# Mutating a minibinder against carbon monoxide dehydrogenase subunit G

The target is bacterial carbon monoxide dehydrogenase subunit G.

Target sequence: MTIDGEYTFRAPRETVWELLQDPDVLVKALPGAKKLEGIGEDRFVGVMRVGVGPVTAAEWSVNVQLKDLLPPESYAMHMEGKSPLGFTRGTGTVTLVAEDENSTRMHYQGDVQLGGKIAGVGQRLLDQVAKLLARQGLEALNREVEARLAR

Starting binder sequence: SSLKEEIRAIMEELKKFFGPDNAEEILRLIKEEAKESDFDLEEIMEIVYPLYFFFNLFFGRVGVYSSQ

The predicted pose of the binder on its target:
């Protein structure tokens, strides 16, 4: 599955870049994450625990690596997730372009692969969920950008 | 019924992670997939969560390492 798109922030590029680095933004965006820890330069691992129904929480182990950081312009990311049902592997890039001193355009591109039992999930679900999640993540980031500028 | 209770629990979880508007749309998509696959609703939610974390980590990942 591939995704790509653009989003424009009404903020200087450096402001957007700083918020992409802000751990408080990450914490606000990940209500189900139990623990995210750095394990070296530009890597972290974590466990996500989420509950559906009354009986059990599902646990996903996550491994993330940031690559090719070029502040304040671009980075790449590789992520893996694992559970008893299978695994996910994601890669992607984010590039920020200053349109003017108070406007920044983000270009993003990603590829997400499913493996194991979950590879049988229909492409329509994956595409629509990915579209919603990208919009939600960018809108949440934009709200943090606006909050910082209003201070 | 047990199915109705399961759907309500999934909706509450989706609202927590995605907000009320997106939760309804995602629930509809999950129900459609459950009809067309061998996966039950909980198994499909196990697929949705890693996508949720991927995209949220993807758009906010750089700061985690520089601050911690």
């Amino acid at each position: 599955m591939t995704i790509d798109g653009e989003y424009t922030f009404r903020a200087p590029r450096e402001t957007v870049w700083e918020l992409l680095q802000d751990p408080d933004v990450l914490v606000k965006a990940l209500p189900g994450a139990k623990k995210l820890e750095g394990i070296g330069e530009d890597r972290f691992v974590g466990v996500m625990r989420v509950g559906v129904g009354p009986v059990t929480a599902a646990e996903w182990s996550v491994n993330v690596q940031l690559k090719d950081l070029l502040p304040p312009e671009s980075y790449a990311m590789h992520m893996e997730g694992k559970s008893p049902l299978g695994f996910t592997r994601g890669t992607g890039t984010v590039t920020l372009v200053a349109e003017d001193e108070n406007s920044t355009r983000m270009h993003y591109q990603g590829d997400v692969q499913l493996g194991g039992k979950i590879a049988g999930v229909g492409q329509r679900l994956l595409d629509q969920v990915a579209k919603l999640l990208a919009r939600q993540g960018l809108e949440a980031l934009n709200r943090e950008v606006e909050a910082r500028l209003a201070r | 019924s047990s199915l109705k209770e399961e759907i309500r629990a999934i909706m509450e979880e989706l609202k927590k992670f995605f907000g009320p508007d997106n939760a309804e749309e995602i629930l509809r998509l999950i129900k459609e997939e459950a009809k067309e696959s061998d996966f039950d609703l909980e198994e499909i939610m196990e697929i949705v969560y890693p996508l949720y974390f991927f995209f949220n980590l993807f758009f906010g990942r750089v700061g985690v390492y520089s601050s911690q």

All structures and outcomes here are computed predictions, and none has been tested experimentally.

## Trial 1: E43D/F55L

Q: What happens when E43D/F55L shortens two side chains in the binder's third helix?

A: The pair is predicted to destabilize the complex. Originally, E43 forms a salt bridge with target K117, and F55 lies against target I3, A130, L133 and A134. The mutant cannot be placed reliably, so its contacts are unknown. Aspartate may fall short of the lysine, or leucine may underfill the hydrophobic site. The starting sequence remains the working design.

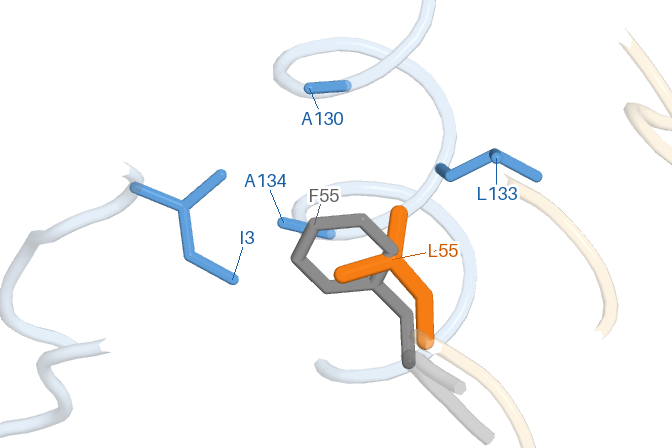
F55L beside target I3, A130, L133 and A134, with the old side chain gray, the new one orange and target residues blue. In every panel, a dashed line is a polar contact in that particular model; only those that persist from model to model count as bonds in the text.

## Trial 2: I26V/I47V

Q: How does I26V/I47V, trimming isoleucines in the binder's second and third helices, fare?

A: It is predicted to bind more tightly, and both mutations enter the working design. V47 keeps the isoleucine's contacts with target I118 and V121, while V26 now only grazes target L132. Binder F59 also loses target G137. These contacts do not explain the gain.

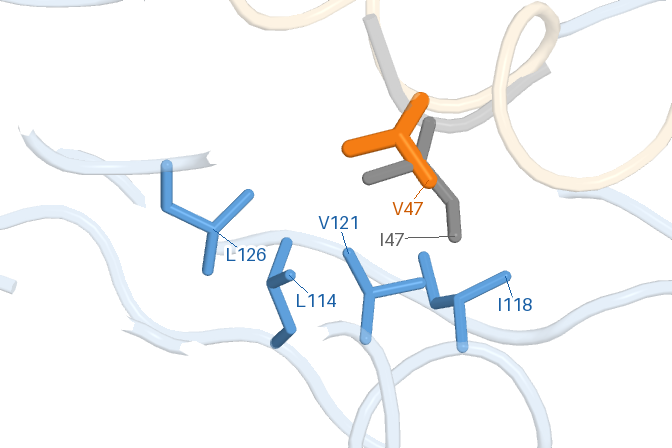
I47V with target L114, I118, V121 and L126.

## Trial 3: Y49D/Y52W

Q: What does Y49D/Y52W do to the binder's third helix?

A: The design comes out far behind in the prediction and is dropped. Y49 rests on target V50, while Y52 hydrogen-bonds to the backbone of target A29 and touches target P31 and L133. No dependable placement emerges for the mutant. Aspartate would bring charge to a nonpolar contact, and tryptophan adds bulk while removing the hydroxyl, so either could be responsible.

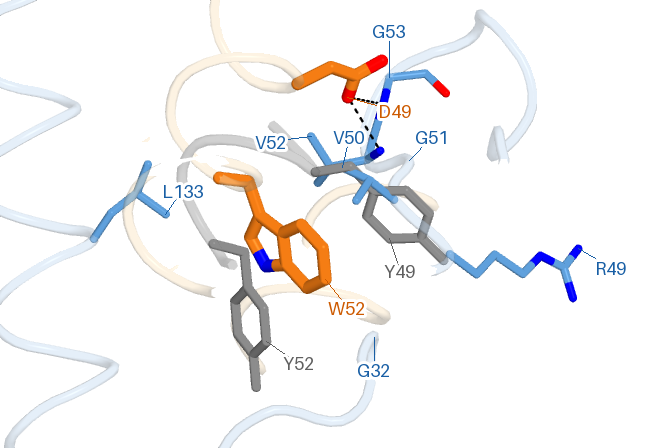
Y49D/Y52W near target G32, V50, G51, V52 and L133.

## Trial 4: E33R/F54A

Q: E33R/F54A reverses a charge in the binder's second helix and removes a ring from its third. What follows?

A: The modelled interaction gets much weaker, and neither mutation is kept. R33 gives up glutamate's hydrogen bond to the backbone of target G122, gaining one to target Q128 but approaching the positively charged target R124. F54 touches target M79, G90 and V112, whereas alanine reaches only M79. Repulsion and an emptied hydrophobic site are both plausible costs.

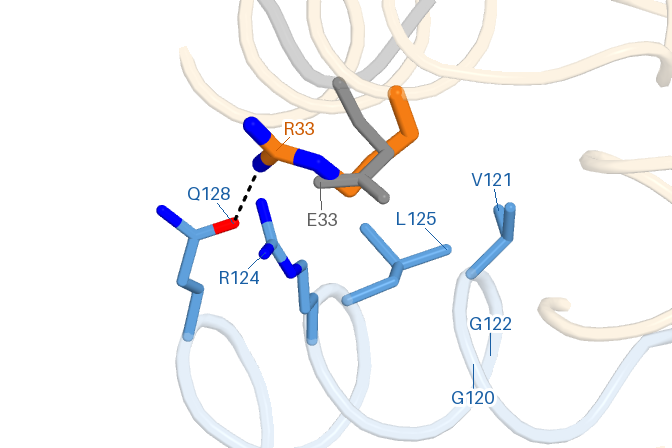
E33R with target V121, G122, R124, L125 and Q128.

## Trial 5: F53Y/L57V

Q: What is the effect of F53Y/L57V, late in the binder's third helix?

A: The pair is predicted to be tolerated, without displacing the working design. Tyrosine keeps phenylalanine's contacts with target L30, M48 and V62, exchanging target L36 for M79. V57 retains target M77 and adds target L26, V64 and M79. This nonpolar region seems to accept some reshaping.

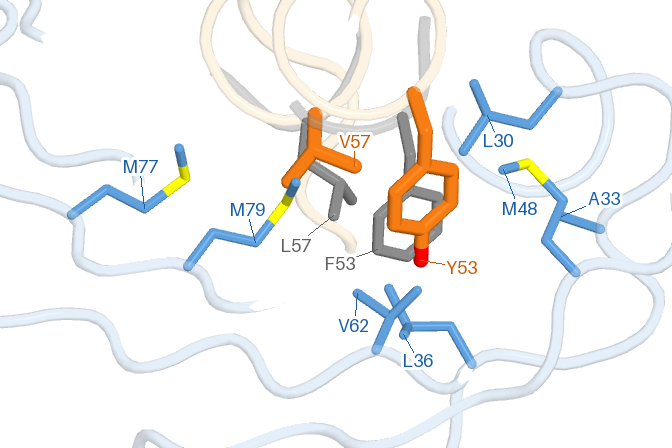
F53Y/L57V among target L30, L36, M48, V62, M77 and M79.

## Trial 6: F39K/V64D

Q: How does the binder respond when F39K/V64D puts charges in its loops?

A: The prediction is about level, so the working design stands. K39 keeps target G120 and V121 but loses the ring's contacts with target K117 and I118. V64 only brushes target F44, and D64 has no lasting partner. The binder repositions, and its E43 loses the salt bridge to target K117, suggesting that neither this bridge nor the ring is essential.

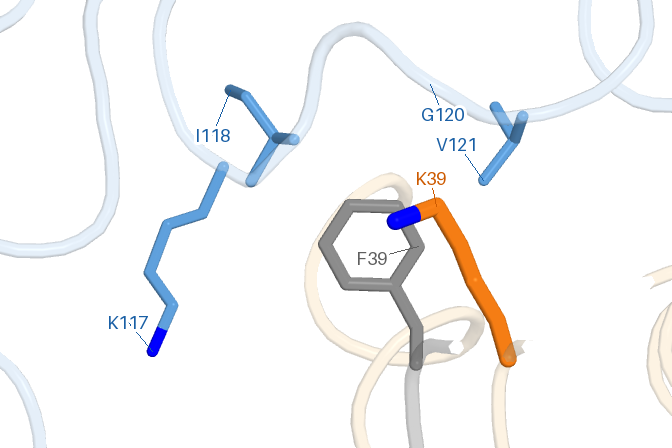
F39K with target K117, I118, G120 and V121.

## Trial 7: F18R/F58Y

Q: What comes of F18R/F58Y, in the binder's first loop and at the end of its third helix?

A: It is predicted to be severely damaging and is discarded. F18 touches target L133, and F58 lies against target strand residues including G92, V94 and Y108. The mutant has no trustworthy modelled position. Arginine may suit the leucine contact poorly, or the added hydroxyl may lack room against the strands.

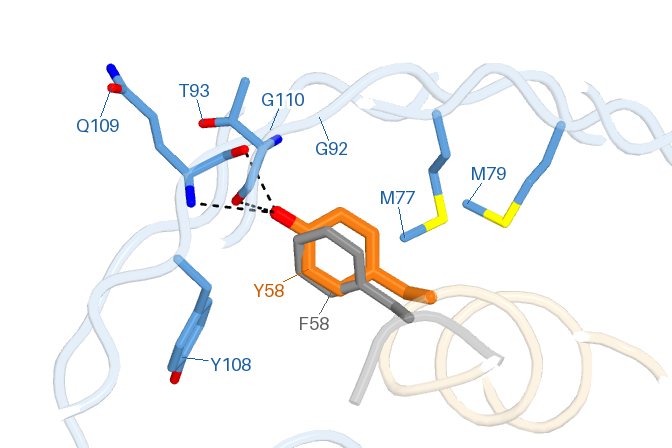
F58Y near target M77, G92, T93, Y108 and Q109.

## Trial 8: A9L/P50M

Q: Where does A9L/P50M, in the binder's first and third helices, leave the design?

A: It comes out ahead in the prediction, and both mutations are carried forward. A9 scarcely reaches target G53, while leucine contacts target P54. M50 touches target W60 and T88, as proline does, and binder V48 gains target V129. Leucine's reach may help, as may removing a proline that cannot donate a helical backbone hydrogen bond.

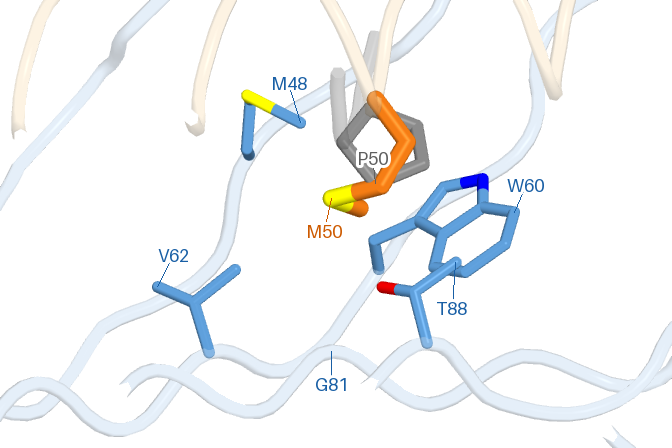
P50M with target M48, W60, V62, G81 and T88.

## Trial 9: E33D/G60P

Q: E33D/G60P shortens an acid in the binder's second helix and stiffens its tail. What is the result?

A: The mutant is predicted to bind more weakly, leaving the working design unchanged. D33 preserves the hydrogen bond to target G122 and the contact with target L125. Glycine skims target L20 and L26, whereas proline meets target V25. Elsewhere, binder N22 loses a hydrogen bond to target R135, and binder M50 loses target T88. The mutated sites themselves offer no clear explanation.

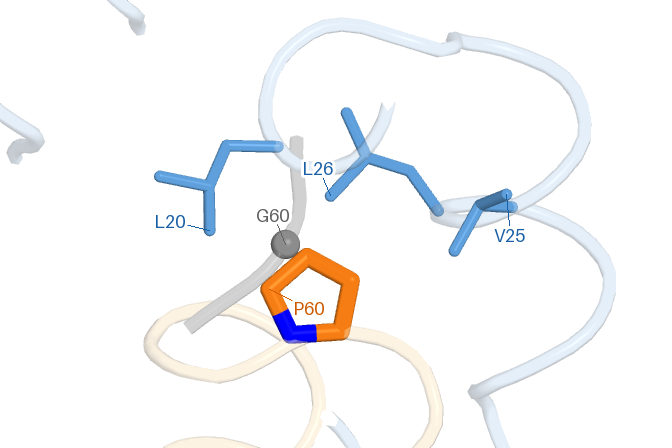
G60P with target L20, V25 and L26.

## Trial 10: E33N/F39M

Q: What about E33N/F39M, in the binder's second helix and the following loop?

A: The modelled interaction hardly changes, and the pair is not adopted. N33 loses the hydrogen bond to target G122 but touches target V121 and L125. M39 keeps target I118 and V121 while releasing target K117 and G120. Apparently this edge of the interface can manage without the acid and the ring.

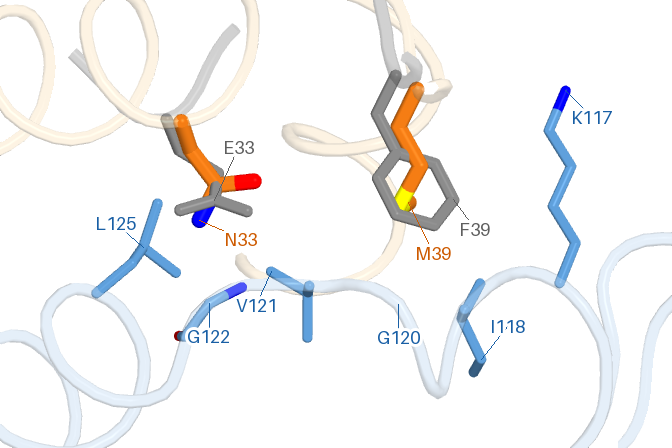
E33N/F39M with target K117, I118, V121, G122 and L125.

## Trial 11: M45Y/G60P

Q: How does the tail proline fare with a third-helix mutation, in M45Y/G60P?

A: This combination is predicted to stabilize the complex and becomes the working design. M45 touches target V52, and tyrosine extends that contact to target G51, where a flat ring can lie close to the backbone. P60 again meets target V25. The binder settles differently, its F53 gaining target V64 and M79. The contrast with trial 9 hints that tyrosine helps or D33 hurts, but no mutation is tested alone.

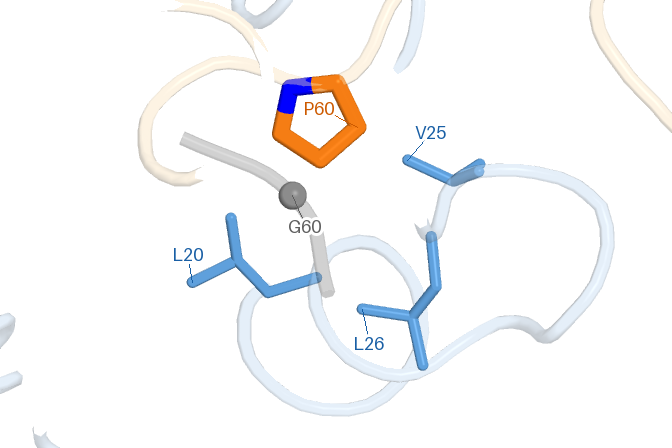
G60P beside target L20, V25 and L26.

## Trial 12: L57W/V62E

Q: What does L57W/V62E, in the binder's third helix and tail, change?

A: It is predicted to be neutral, so the working design stays. Tryptophan keeps target V64 and M79 and the backbone hydrogen bond to target Y75, trading target M77 for L26, L36 and F44. Binder V62 touches target E144; glutamate there forms a salt bridge with target K28 but remains near the negative E144. Attraction and repulsion may cancel.

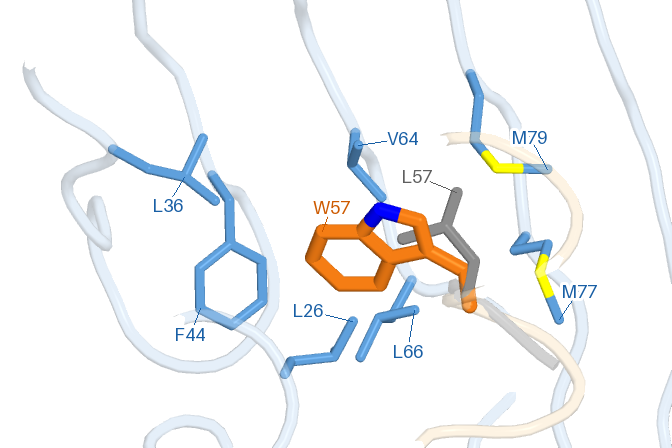
L57W among target L26, L36, F44, V64, M77 and M79.

## Trial 13: E46Q/F58P

Q: How is the complex affected by E46Q/F58P in the binder's third helix?

A: The modelled interaction weakens, and the mutations are left behind. Q46 preserves glutamate's contacts with target V50 and L85 and its hydrogen bond to target W60. F58 reaches target I3, M77, G92, V94, Y108 and Q109, but proline only brushes target Y75 and M77, and the binder moves. Losing the ring is the likelier cause.

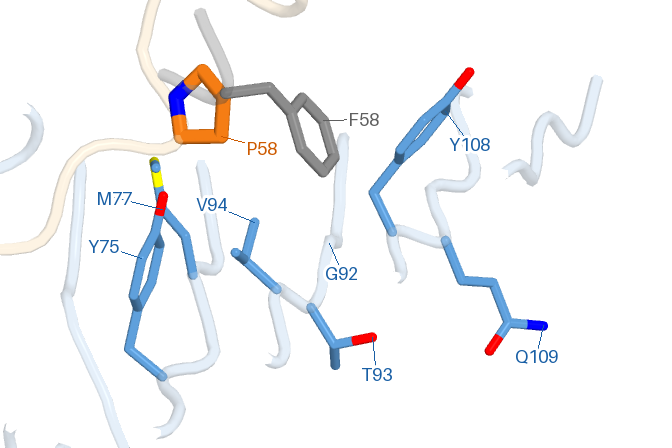
F58P with target Y75, M77, G92, V94, Y108 and Q109.

## Trial 14: V48W/P60I

Q: What happens when V48W/P60I enlarges side chains in the binder's third helix and tail?

A: The pair is predicted to destabilize the complex greatly and is not retained. Position 48 moves from target V129 to L133, while I60 keeps target V25 and adds target L26 and L141. The binder is displaced, and its F18 loses target L133. Tryptophan may crowd out that neighbor, although isoleucine could also contribute.

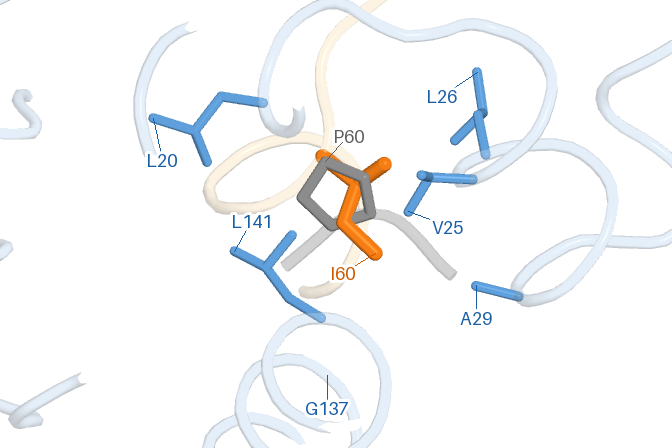
P60I with target V25, L26, A29 and L141.

## Trial 15: V64R/Y65R

Q: What do two arginines in the binder's tail, V64R/Y65R, do?

A: They are predicted to be tolerated, with no gain, and are not kept. V64 has no persistent target contact, Y65 only grazes target K28, and neither arginine finds a steady partner. This stretch probably contributes little.

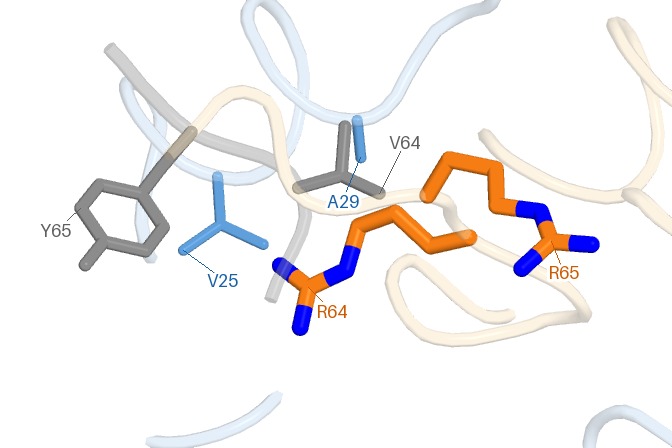
V64R/Y65R near target V25 and A29, with the old binder superimposed on the new pose.

## Trial 16: L51K/V64I

Q: How does L51K/V64I, in the binder's third helix and tail, compare?

A: It falls far behind in the prediction and is set aside. L51 nestles against target L126 and V129; lysine keeps L126 but swaps V129 for target M1. I64 makes just a glancing contact with target A140. Since position 64 accepts very different residues in other trials, a charge among hydrophobic side chains is the more plausible problem.

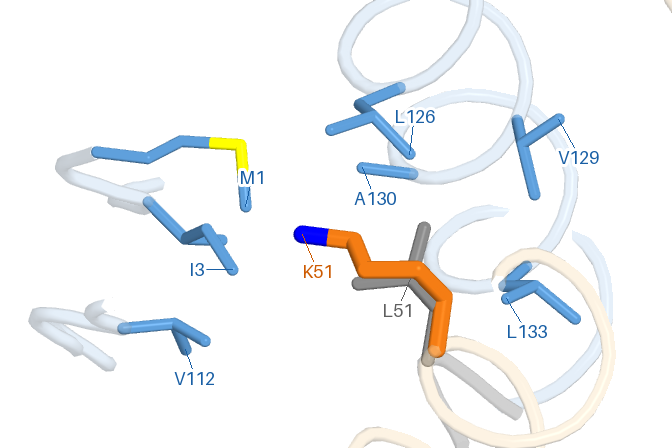
L51K with target M1, I3, L126, V129 and L133.

## Trial 17: F18S/L57W

Q: What results from F18S/L57W, in the binder's first loop and third helix?

A: Binding is predicted to be weaker, so the working design stands. S18 loses phenylalanine's contact with target L133 and only skims target Q136. W57 keeps target V64 and M77, adding target L26 and F44 while losing M79. Tryptophan's tolerance in trial 12 points toward serine as the cost, without proving it.

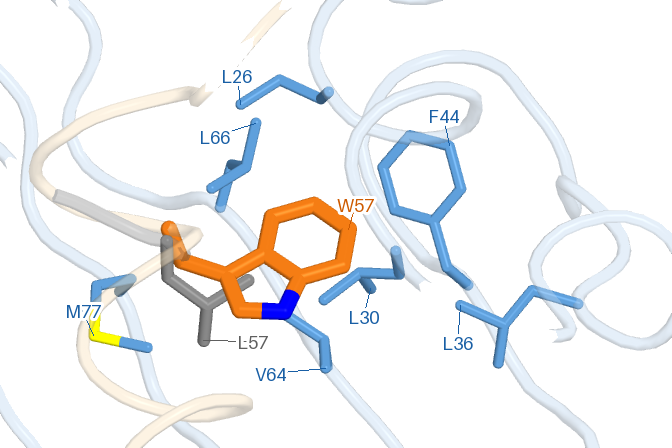
L57W with target L26, F44, V64 and M77.

## The final design

The best design comes from trial 11. It carries A9L/I26V/M45Y/I47V/P50M/G60P and is predicted to bind much more tightly than the starting binder.

Final sequence: SSLKEEIRLIMEELKKFFGPDNAEEVLRLIKEEAKESDFDLEEIYEVVYMLYFFFNLFFPRVGVYSSQ

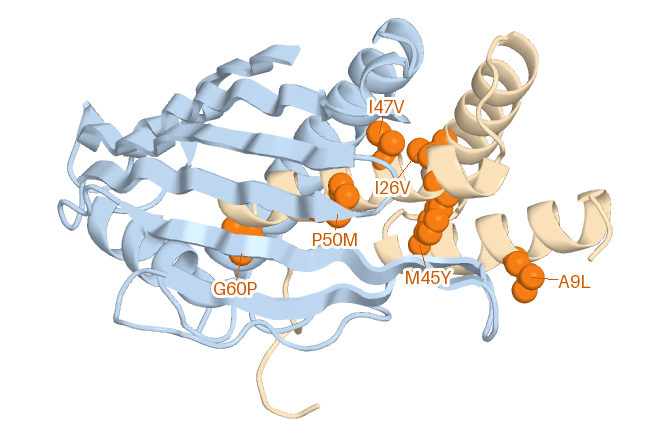
The final complex, with the target pale blue, the binder pale orange and side chains that differ from the start as orange spheres.

## What this target wants

The predictions favor a largely hydrophobic third helix, though paired mutations make individual assignments tentative. Binder F53, F54, F55, F58 and F59 supply rings against the target's strands and helices, with nonpolar L51 beside target L126 and V129. Binder Y49, Y52 and F18 add aromatic contacts around target V50 and L133.

The favored design also has leucine at binder position 9 and tyrosine at 45 beside target V52, methionine at 50 against target W60, compact valines at 26, 47 and 48, and proline at 60. Positions 39 and 64 accept varied chemistry, and 57 accepts hydrophobic side chains of different sizes.

The predictions argue against shrinking the rings at binder positions 18, 54, 55 and 58, placing charge at 18, 49 or 51, and adding bulk at 48, 52 or 58. Arginine at 33, near target R124, is also suspect.